The binder, an antibody Fv, covers a patch of a thioesterase family protein where the target's N-terminal loop and first strand lie alongside the end of a helix and the C-terminal tail.

Target: MPLPFRVQQRVRWSDCDPLGIIWYGSYLKYFEAAEHDMMRASGLPFETLRLERGVQIPRKAFQVEFHSPAQMDELLDVECGVAKIGQTSLTFRFEAYRASDRAHRASATLTVVSVVKETMQKRPIPDWMREALHPFVIK

Starting Fv: VH: QVQLQESGPGLVKPSETLSLTCTVSGGSISSGTYLWTWIRQSPGKGLEWIGHILNPRNIDYNPSLKSRLTISIDTSKTQFSLKLSSVTAADTAIYYCVRERHGGLGSIWGQGTMVTVSS VL: DIQMTQSPSSLSASVGDRVTITCQASQDTNGWLNWYQQKPGKAPKLLIYDVDKLQTGVPSRFSGSGSGTDFTFTISSLQPEDIATYFCQHYYYYYTAFGGGTKVEIK

Folding the sequences together gives this model.
């Protein structure tokens, strides 16, 4: 079952090593872009969350597994979803597939912590944030 | 209050392209927040999801229609559009445009427009 | 792709009756299952999302249950204003499938 959110990403010349194979750090950019676009689709883009709602979500942990190499000019489906909503933390899951045949390129998880912007104190994930993220929760 | 209204020809000849526009009033059309969705309803197939656009780089189509289908958005005109090429009688339906969040929450539906494919 | 089989296609019941409609998916929906009401001449309206959650403003006589591939929609006490066609929907990000609908009438 695909994850709840998807963006497409072309593997660009600048995303590759000299052999024309995706550099592993490029996945961080792709997954972060997917997370940001999903948050925008939830109605809580990062700047709204930080400036209007007073919540920041600093990164706590990030893990990546590489399954097969992606090539220059390949089109990827970058999938994203919410794996877990804890009391003060969120875990996002990511998958990257070649769009043409779904060859599995990479998987990742990202754990973030909900904090008050000004104090950086942990705070519960607000109910309005849980509601906004609900459509993106992996079931 | 946000309202959606479908517009386009009610009669289309077989093999031609069906072109519909949804005009959004009482609000803006923002890219990246809502799904701007097309759904059709026919006696033979009932309700059928056609596709949606979140933004120009995030568009999803029903696989059964994908090869003939283009959905686009024009934020400056507060409109989004549907083009379905090579139509047949099977494409005769009431076409709805819909604004929704993921999961169908908070959906706002247009009135629907009848499109008949006939020579 | 997931196909939704809904039954019955129509039913008649008296005011106050309990009405039950079923929907079966060809594959596990992972809980992404909604129910819509469509009154004649109108666009469909979301009643229940994620199997059993009522949309805001929807009366409590409407409920949903089920898991996996088998789902049930219930009207606990049918009212005259509930005459409509009801549809199940499997929803996930880039694909949606509807059931064939169930027309509910008053005897």
């Amino acid at each position: 079952m695909p994850l709840p959110f998807r963006v497409q990403q072309r593997v660009r010349w600048s995303d590759c090593d000299p052999l024309g194979i995706i550099w592993y750090g490029s996945y961080l950019k792709y997954f972060e872009a997917a997370e940001h676009d999903m948050m925008r689709a939830s109605g809580l883009p990062f700047e709204t969350l930080r400036l209007e709602r007073g919540v920041q979500i600093p990164r706590k942990a990030f893990q990546v597994e590489f399954h097969s190499p992606a090539q220059m000019d390949e089109l990827l489906d970058v999938e994203c979803g919410v794996a877990k909503i804890g009391q003060t933390s969120l875990t996002f899951r990511f998958e990257a597939y070649r769009a043409s045949d779904r060859a599995h390129r990479a998987s990742a998880t990202l754990t973030v912590v909900s904090v008050v912007k000004e104090t950086m104190q942990k705070r519960p994930i607000p109910d309005w944030m849980r509601e906004a993220l609900h459509p993106f929760v992996i079931k | 209050q946000v309202q959606l209204q479908e517009s386009g020809p009610g009669l289309v000849k077989p093999s031609e392209t069906l072109s519909l526009t949804c005009t959004v009033s009482g609000g803006s059309i923002s890219s990246g927040t809502y799904l701007w969705t097309w759904i059709r309803q026919s006696p033979g197939k009932g309700l059928e999801w056609i596709g949606h656009i979140l933004n120009p780089r995030n568009i999803d189509y029903n696989p059964s229609l994908k090869s003939r289908l283009t959905i686009s958005i024009d934020t400056s005109k507060t409109q989004f559009s549907l083009k379905l090429s090579s139509v047949t009688a099977a494409d005769t339906a009431i076409y709805y445009c819909v604004r929704e969040r993921h999961g169908g929450l908070g959906s706002i539906w247009g009135q629907g427009t009848m499109v008949t494919v006939s020579s | 792709d997931i196909q939704m089989t809904q039954s019955p296609s129509s039913l008649s019941a008296s005011v106050g009756d309990r009405v039950t409609i079923t929907c079966q998916a060809s594959q596990d929906t992972n809980g992404w299952l909604n129910w819509y009401q469509q009154k004649p001449g109108k666009a469909p309206k979301l009643l229940i999302y994620d199997v059993d959650k009522l949309q805001t403003g929807v009366p409590s006589r409407f409920s949903g249950s089920g898991s996996g591939t088998d789902f049930t929609f219930t009207i606990s006490s049918l009212q005259p204003e509930d005459i409509a066609t009801y549809f199940c929907q499997h929803y996930y990000y880039y694909y949606t499938a509807f059931g064939g609908g169930t027309k509910v009438e008053i005897k």

All structures here are computed rather than measured, as is every verdict on whether binding rises, falls or holds. Numbering is sequential along each chain, with no antibody scheme. Each mutant is made from, and compared with, the best design so far, which I call the baseline.

The first mutant pairs heavy H102->N with light Y94->F, and computed binding goes down. In the baseline, heavy H102 in CDR-H3 rests against the target's F5, P135 and F136, while light Y94 in CDR-L3 lies against its P2 and R6. The mutant cannot be placed reliably. Asparagine may suit that nonpolar patch poorly, but the lost tyrosine hydroxyl could matter too.

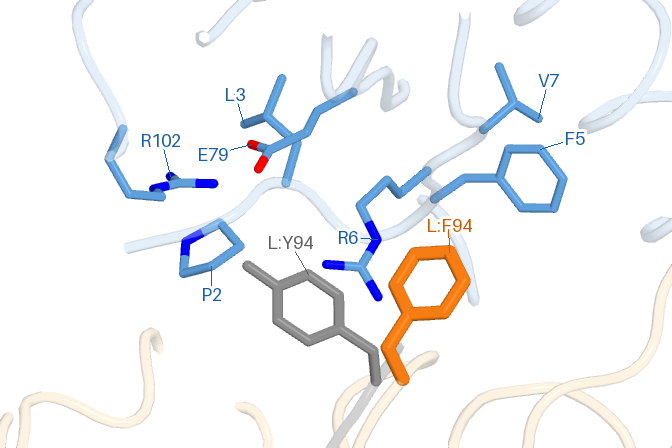
Light Y94->F near target residues including P2, R6 and E79, with the old side chain gray, the new one orange and the target blue. In every panel, a dashed line is a polar contact in that particular model; the text goes by what most predictions agree on, which may be fewer bonds.

With the framework edit light Y49->N, computed binding goes up sharply. Neither side chain keeps a consistent contact with the target, so the effect is presumably indirect. Elsewhere, heavy R57 gains a backbone-to-backbone hydrogen bond with target Q8, light W32 hydrogen-bonds to target H134, and light Y92 meets target K139, while light Y93 leaves target F5. The smaller residue may let the loops settle differently, though the contacts don't show how. This mutant becomes the baseline.

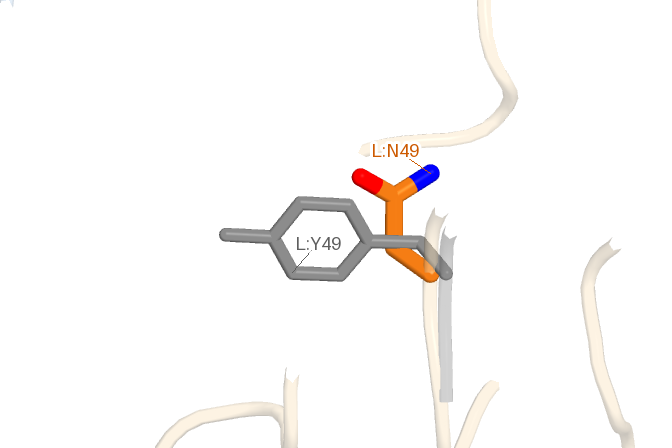
Light Y49->N, with the old binder superimposed on the new pose and no target residue near enough to draw.

Heavy G103->Y in CDR-H3 sends computed binding far down. The glycine only grazes target P135, and the tyrosine mutant has no dependable pose. The loop may need glycine's backbone freedom, or may lack room for a ring.

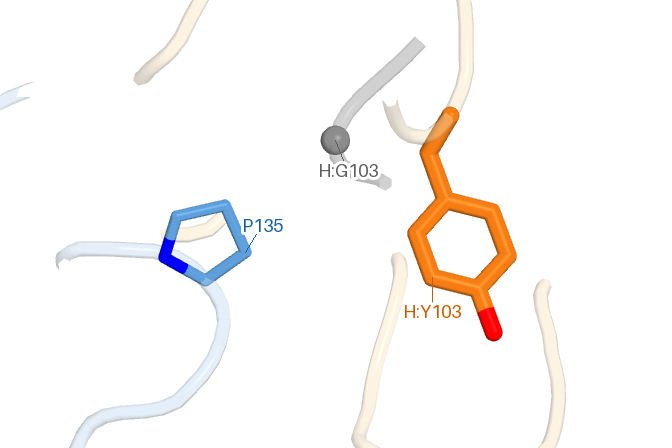
Heavy G103->Y overlaid on the baseline pose, beside target P135.

Next door, heavy H102->Y raises computed binding. In this baseline the histidine contacts target P135 and F136; tyrosine keeps both and also reaches F5 and A41. The larger ring probably covers this hydrophobic patch more fully. Light Y94 loses its packing against target R6, but the edit is carried forward.

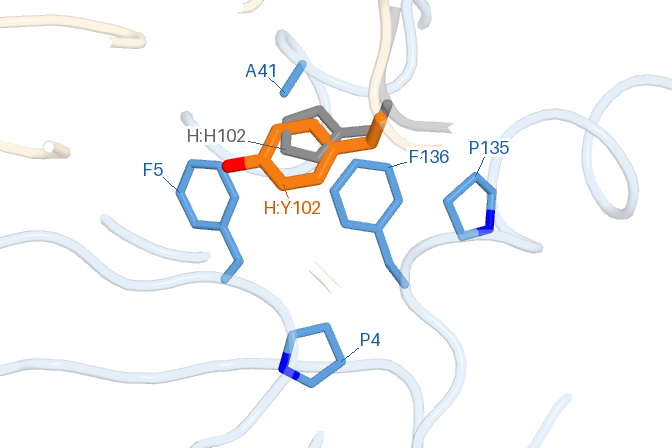
Heavy H102->Y among target P4, F5, A41, P135 and F136.

Computed binding drops steeply with light Y93->W. The tyrosine lies along target P2, L3 and P4 and hydrogen-bonds to the backbone of K139. Tryptophan gives up P2 and bonds to the target's P135 backbone instead, and light Y92 comes off target K139. The bulkier ring seems to disturb how CDR-L3 holds the target's two ends.

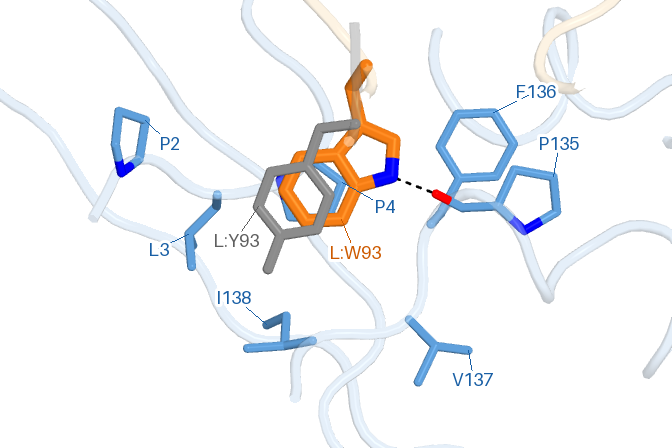
Light Y93->W with target P2 to P4 and P135 to I138.

Heavy G103->P takes computed binding a long way down. In place of glycine's glancing contact with target P135, there is no trustworthy pose to inspect. Proline and tyrosine both add bulk and restrict the backbone, so either explanation remains open.

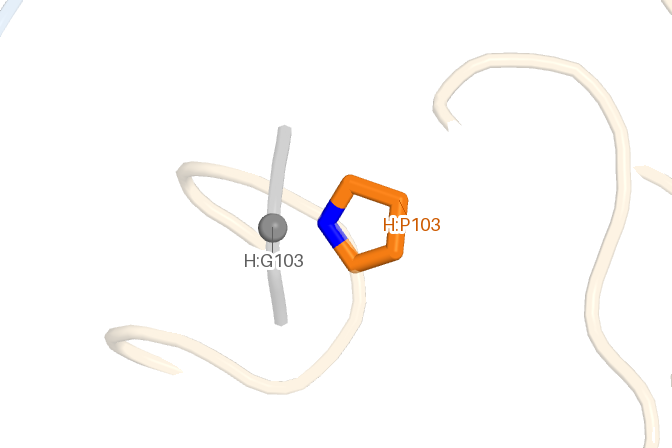
Heavy G103->P overlaid on the baseline pose, with no target residue in drawing range.

In CDR-H1, heavy G32->I lowers computed binding greatly. The glycine just brushes D37, R40 and A41 on the target's helix, and the mutant's placement is uncertain. A branched side chain may crowd the helix or distort the loop.

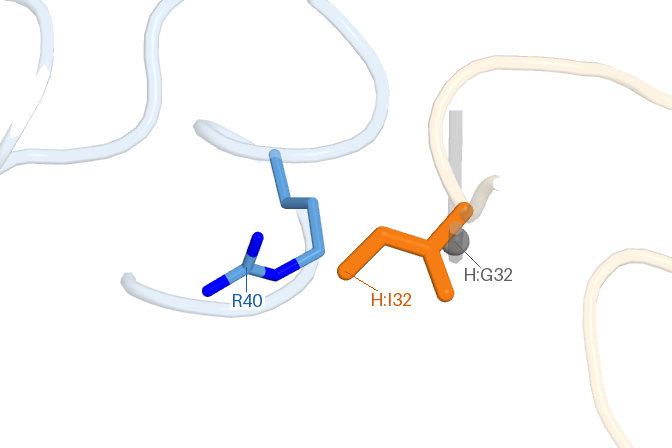
Heavy G32->I overlaid on the baseline pose, near target R40.

When heavy N58->F and light N30->L are made together, computed binding falls hard. Heavy N58 in CDR-H2 hydrogen-bonds to the backbone of target R6, and light N30 in CDR-L1 leans on target K139. No reliable complex emerges for the mutant. Phenylalanine's side chain cannot make that hydrogen bond, but the two edits' effects can't be separated.

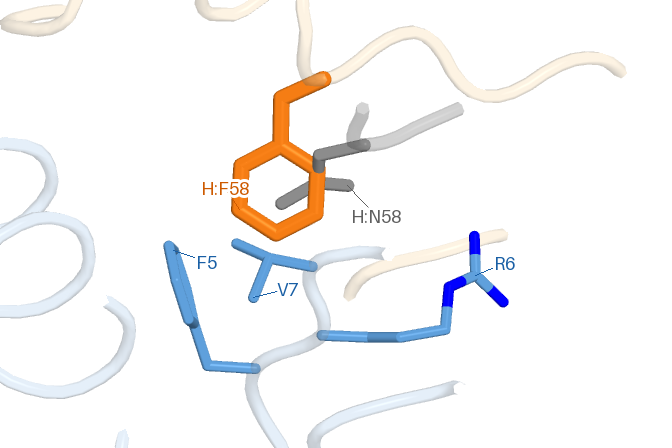
Heavy N58->F beside target F5, R6 and V7.

Heavy R101->Y brings computed binding down. The arginine only skims target A41, S42 and G43, whereas tyrosine packs against S42 and G43. Meanwhile heavy R57 loses its contact with target V7, its backbone bond to Q8 and its salt bridge to D37. The local gain apparently costs more in CDR-H2 than it is worth.

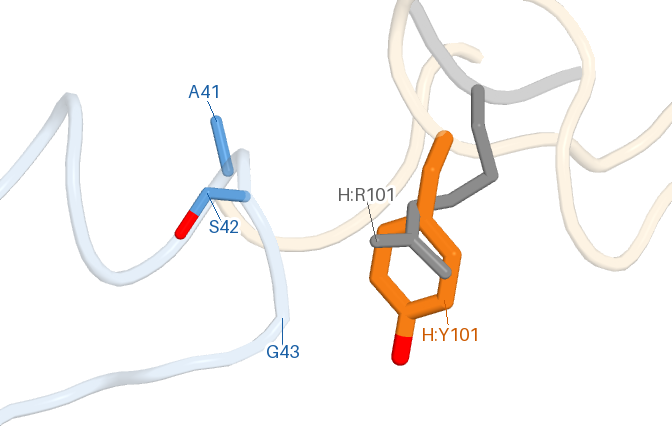
Heavy R101->Y next to target A41, S42 and G43.

For heavy Y102->V, computed binding is much lower. Valine still touches target P135 and F136 but no longer reaches F5 or A41. CDR-L3 also shifts, trading contacts with target P2, L3 and K139 for P4 and F5. Being hydrophobic seems insufficient here without the length to span the patch.

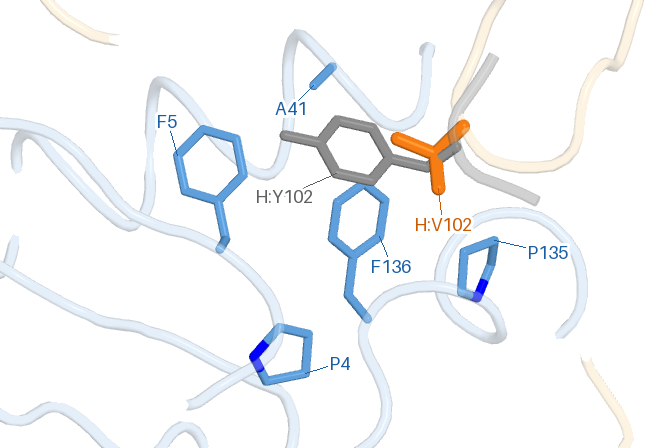
Heavy Y102->V facing target P4, F5, A41, P135 and F136.

Computed binding goes down with heavy N58->I. Isoleucine packs against target F5, V7 and D37, and light Y93 picks up target I138, but the hydrogen bond to the target's R6 backbone is gone. This strand likely prefers a polar partner to extra nonpolar contact, which also fits the earlier phenylalanine mutant.

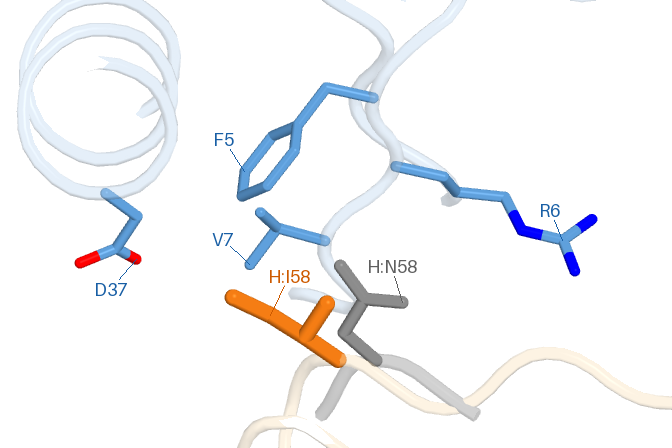
Heavy N58->I with target F5, R6, V7 and D37.

Combining heavy Y102->F with light N30->Y cuts computed binding severely. Phenylalanine contacts the same target residues as the tyrosine it replaces, and light Y30 still meets target K139, but light Y92 loses its contact with that lysine. The new light-chain ring may displace it, or the heavy-chain hydroxyl may matter; this mutant can't tell us which.

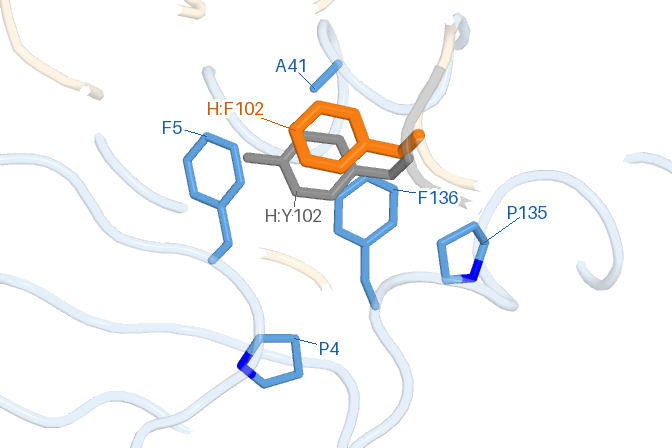
Heavy Y102->F against target P4, F5, A41, P135 and F136.

Light Y93->S together with light Y94->R moves computed binding up. Serine keeps only the contact with target P4. Where light Y94 touches target P2, arginine lies along P4 and R6, hydrogen-bonds to the L3 backbone and forms a salt bridge with E79. Light Y92 gains a hydrogen bond to the backbone of target K139, while light N30 loses touch with that residue. The new polar contacts plausibly outweigh repulsion from target R6, and serine may make room for them, though neither edit is tested alone. Both join the baseline.

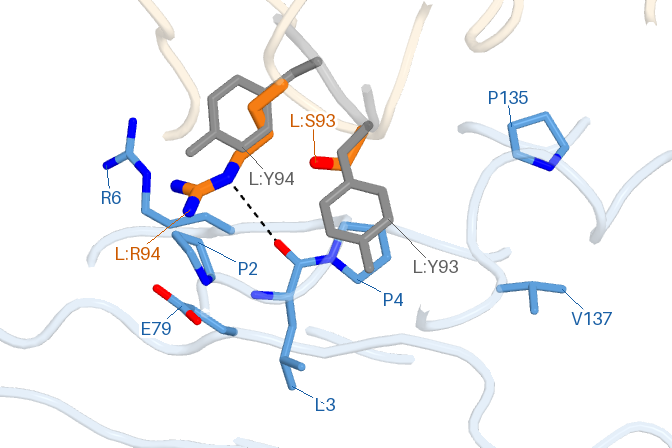
Light Y93->S and Y94->R with target residues including L3, P4, R6 and E79.

With light S93->W, computed binding goes down. Beyond serine's contact with target P4, tryptophan reaches P2, L3, V137, I138 and K139 and hydrogen-bonds to the V137 backbone. Its neighbours lose out, however: light W32 and Y92 give up hydrogen bonds to the backbones of target H134 and K139, respectively, and light Y91 leaves target P135. Again, tryptophan appears to fit only by dislodging other residues, and the serine stays.

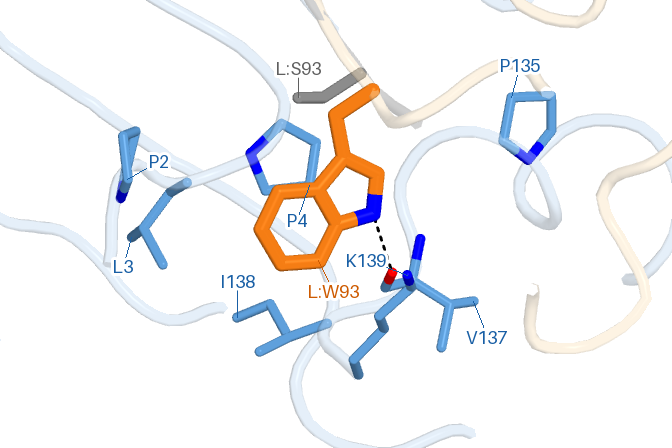
Light S93->W amid target P2, L3, P4, P135, V137, I138 and K139.

The best design overall carries heavy H102->Y and light Y49->N, Y93->S and Y94->R. Its computed binding is far above that of the starting Fv, and its interface is predicted with confidence.

Final Fv: VH: QVQLQESGPGLVKPSETLSLTCTVSGGSISSGTYLWTWIRQSPGKGLEWIGHILNPRNIDYNPSLKSRLTISIDTSKTQFSLKLSSVTAADTAIYYCVRERYGGLGSIWGQGTMVTVSS VL: DIQMTQSPSSLSASVGDRVTITCQASQDTNGWLNWYQQKPGKAPKLLINDVDKLQTGVPSRFSGSGSGTDFTFTISSLQPEDIATYFCQHYYSRYTAFGGGTKVEIK

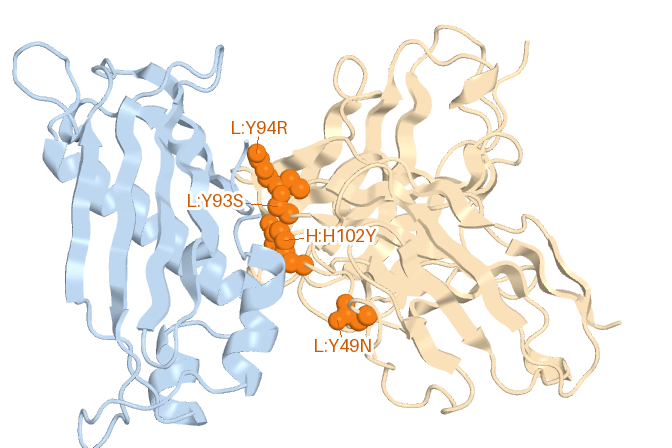
The whole final complex, with the target pale blue, the binder pale orange and the side chains that differ from the start as orange spheres.

Against this target, the predictions favor an aromatic ring at heavy 102, with tyrosine the best tried, spanning target F5, A41, P135 and F136. Along the target's first strand they favor polar pairing from CDR-H2: heavy N58 bonds to the backbone of target R6, heavy D60 pairs with its charge, and the heavy R57 backbone meets target Q8. Light W32 and Y92 hold the target's C-terminal end with ring packing and hydrogen bonds. Nearby, the preferred combination is a small serine at light 93 with an arginine at light 94 that reaches target E79. Asparagine is favored over tyrosine at light 49, apparently indirectly.

The predictions argue for keeping glycine at heavy 32 and 103, and against tryptophan at light 93, tyrosine at heavy 101, a short side chain at heavy 102 and a hydrophobic one at heavy 58. Several mutants add contacts at the edited position and still lose computed binding, so check what each edit costs the rest of the interface.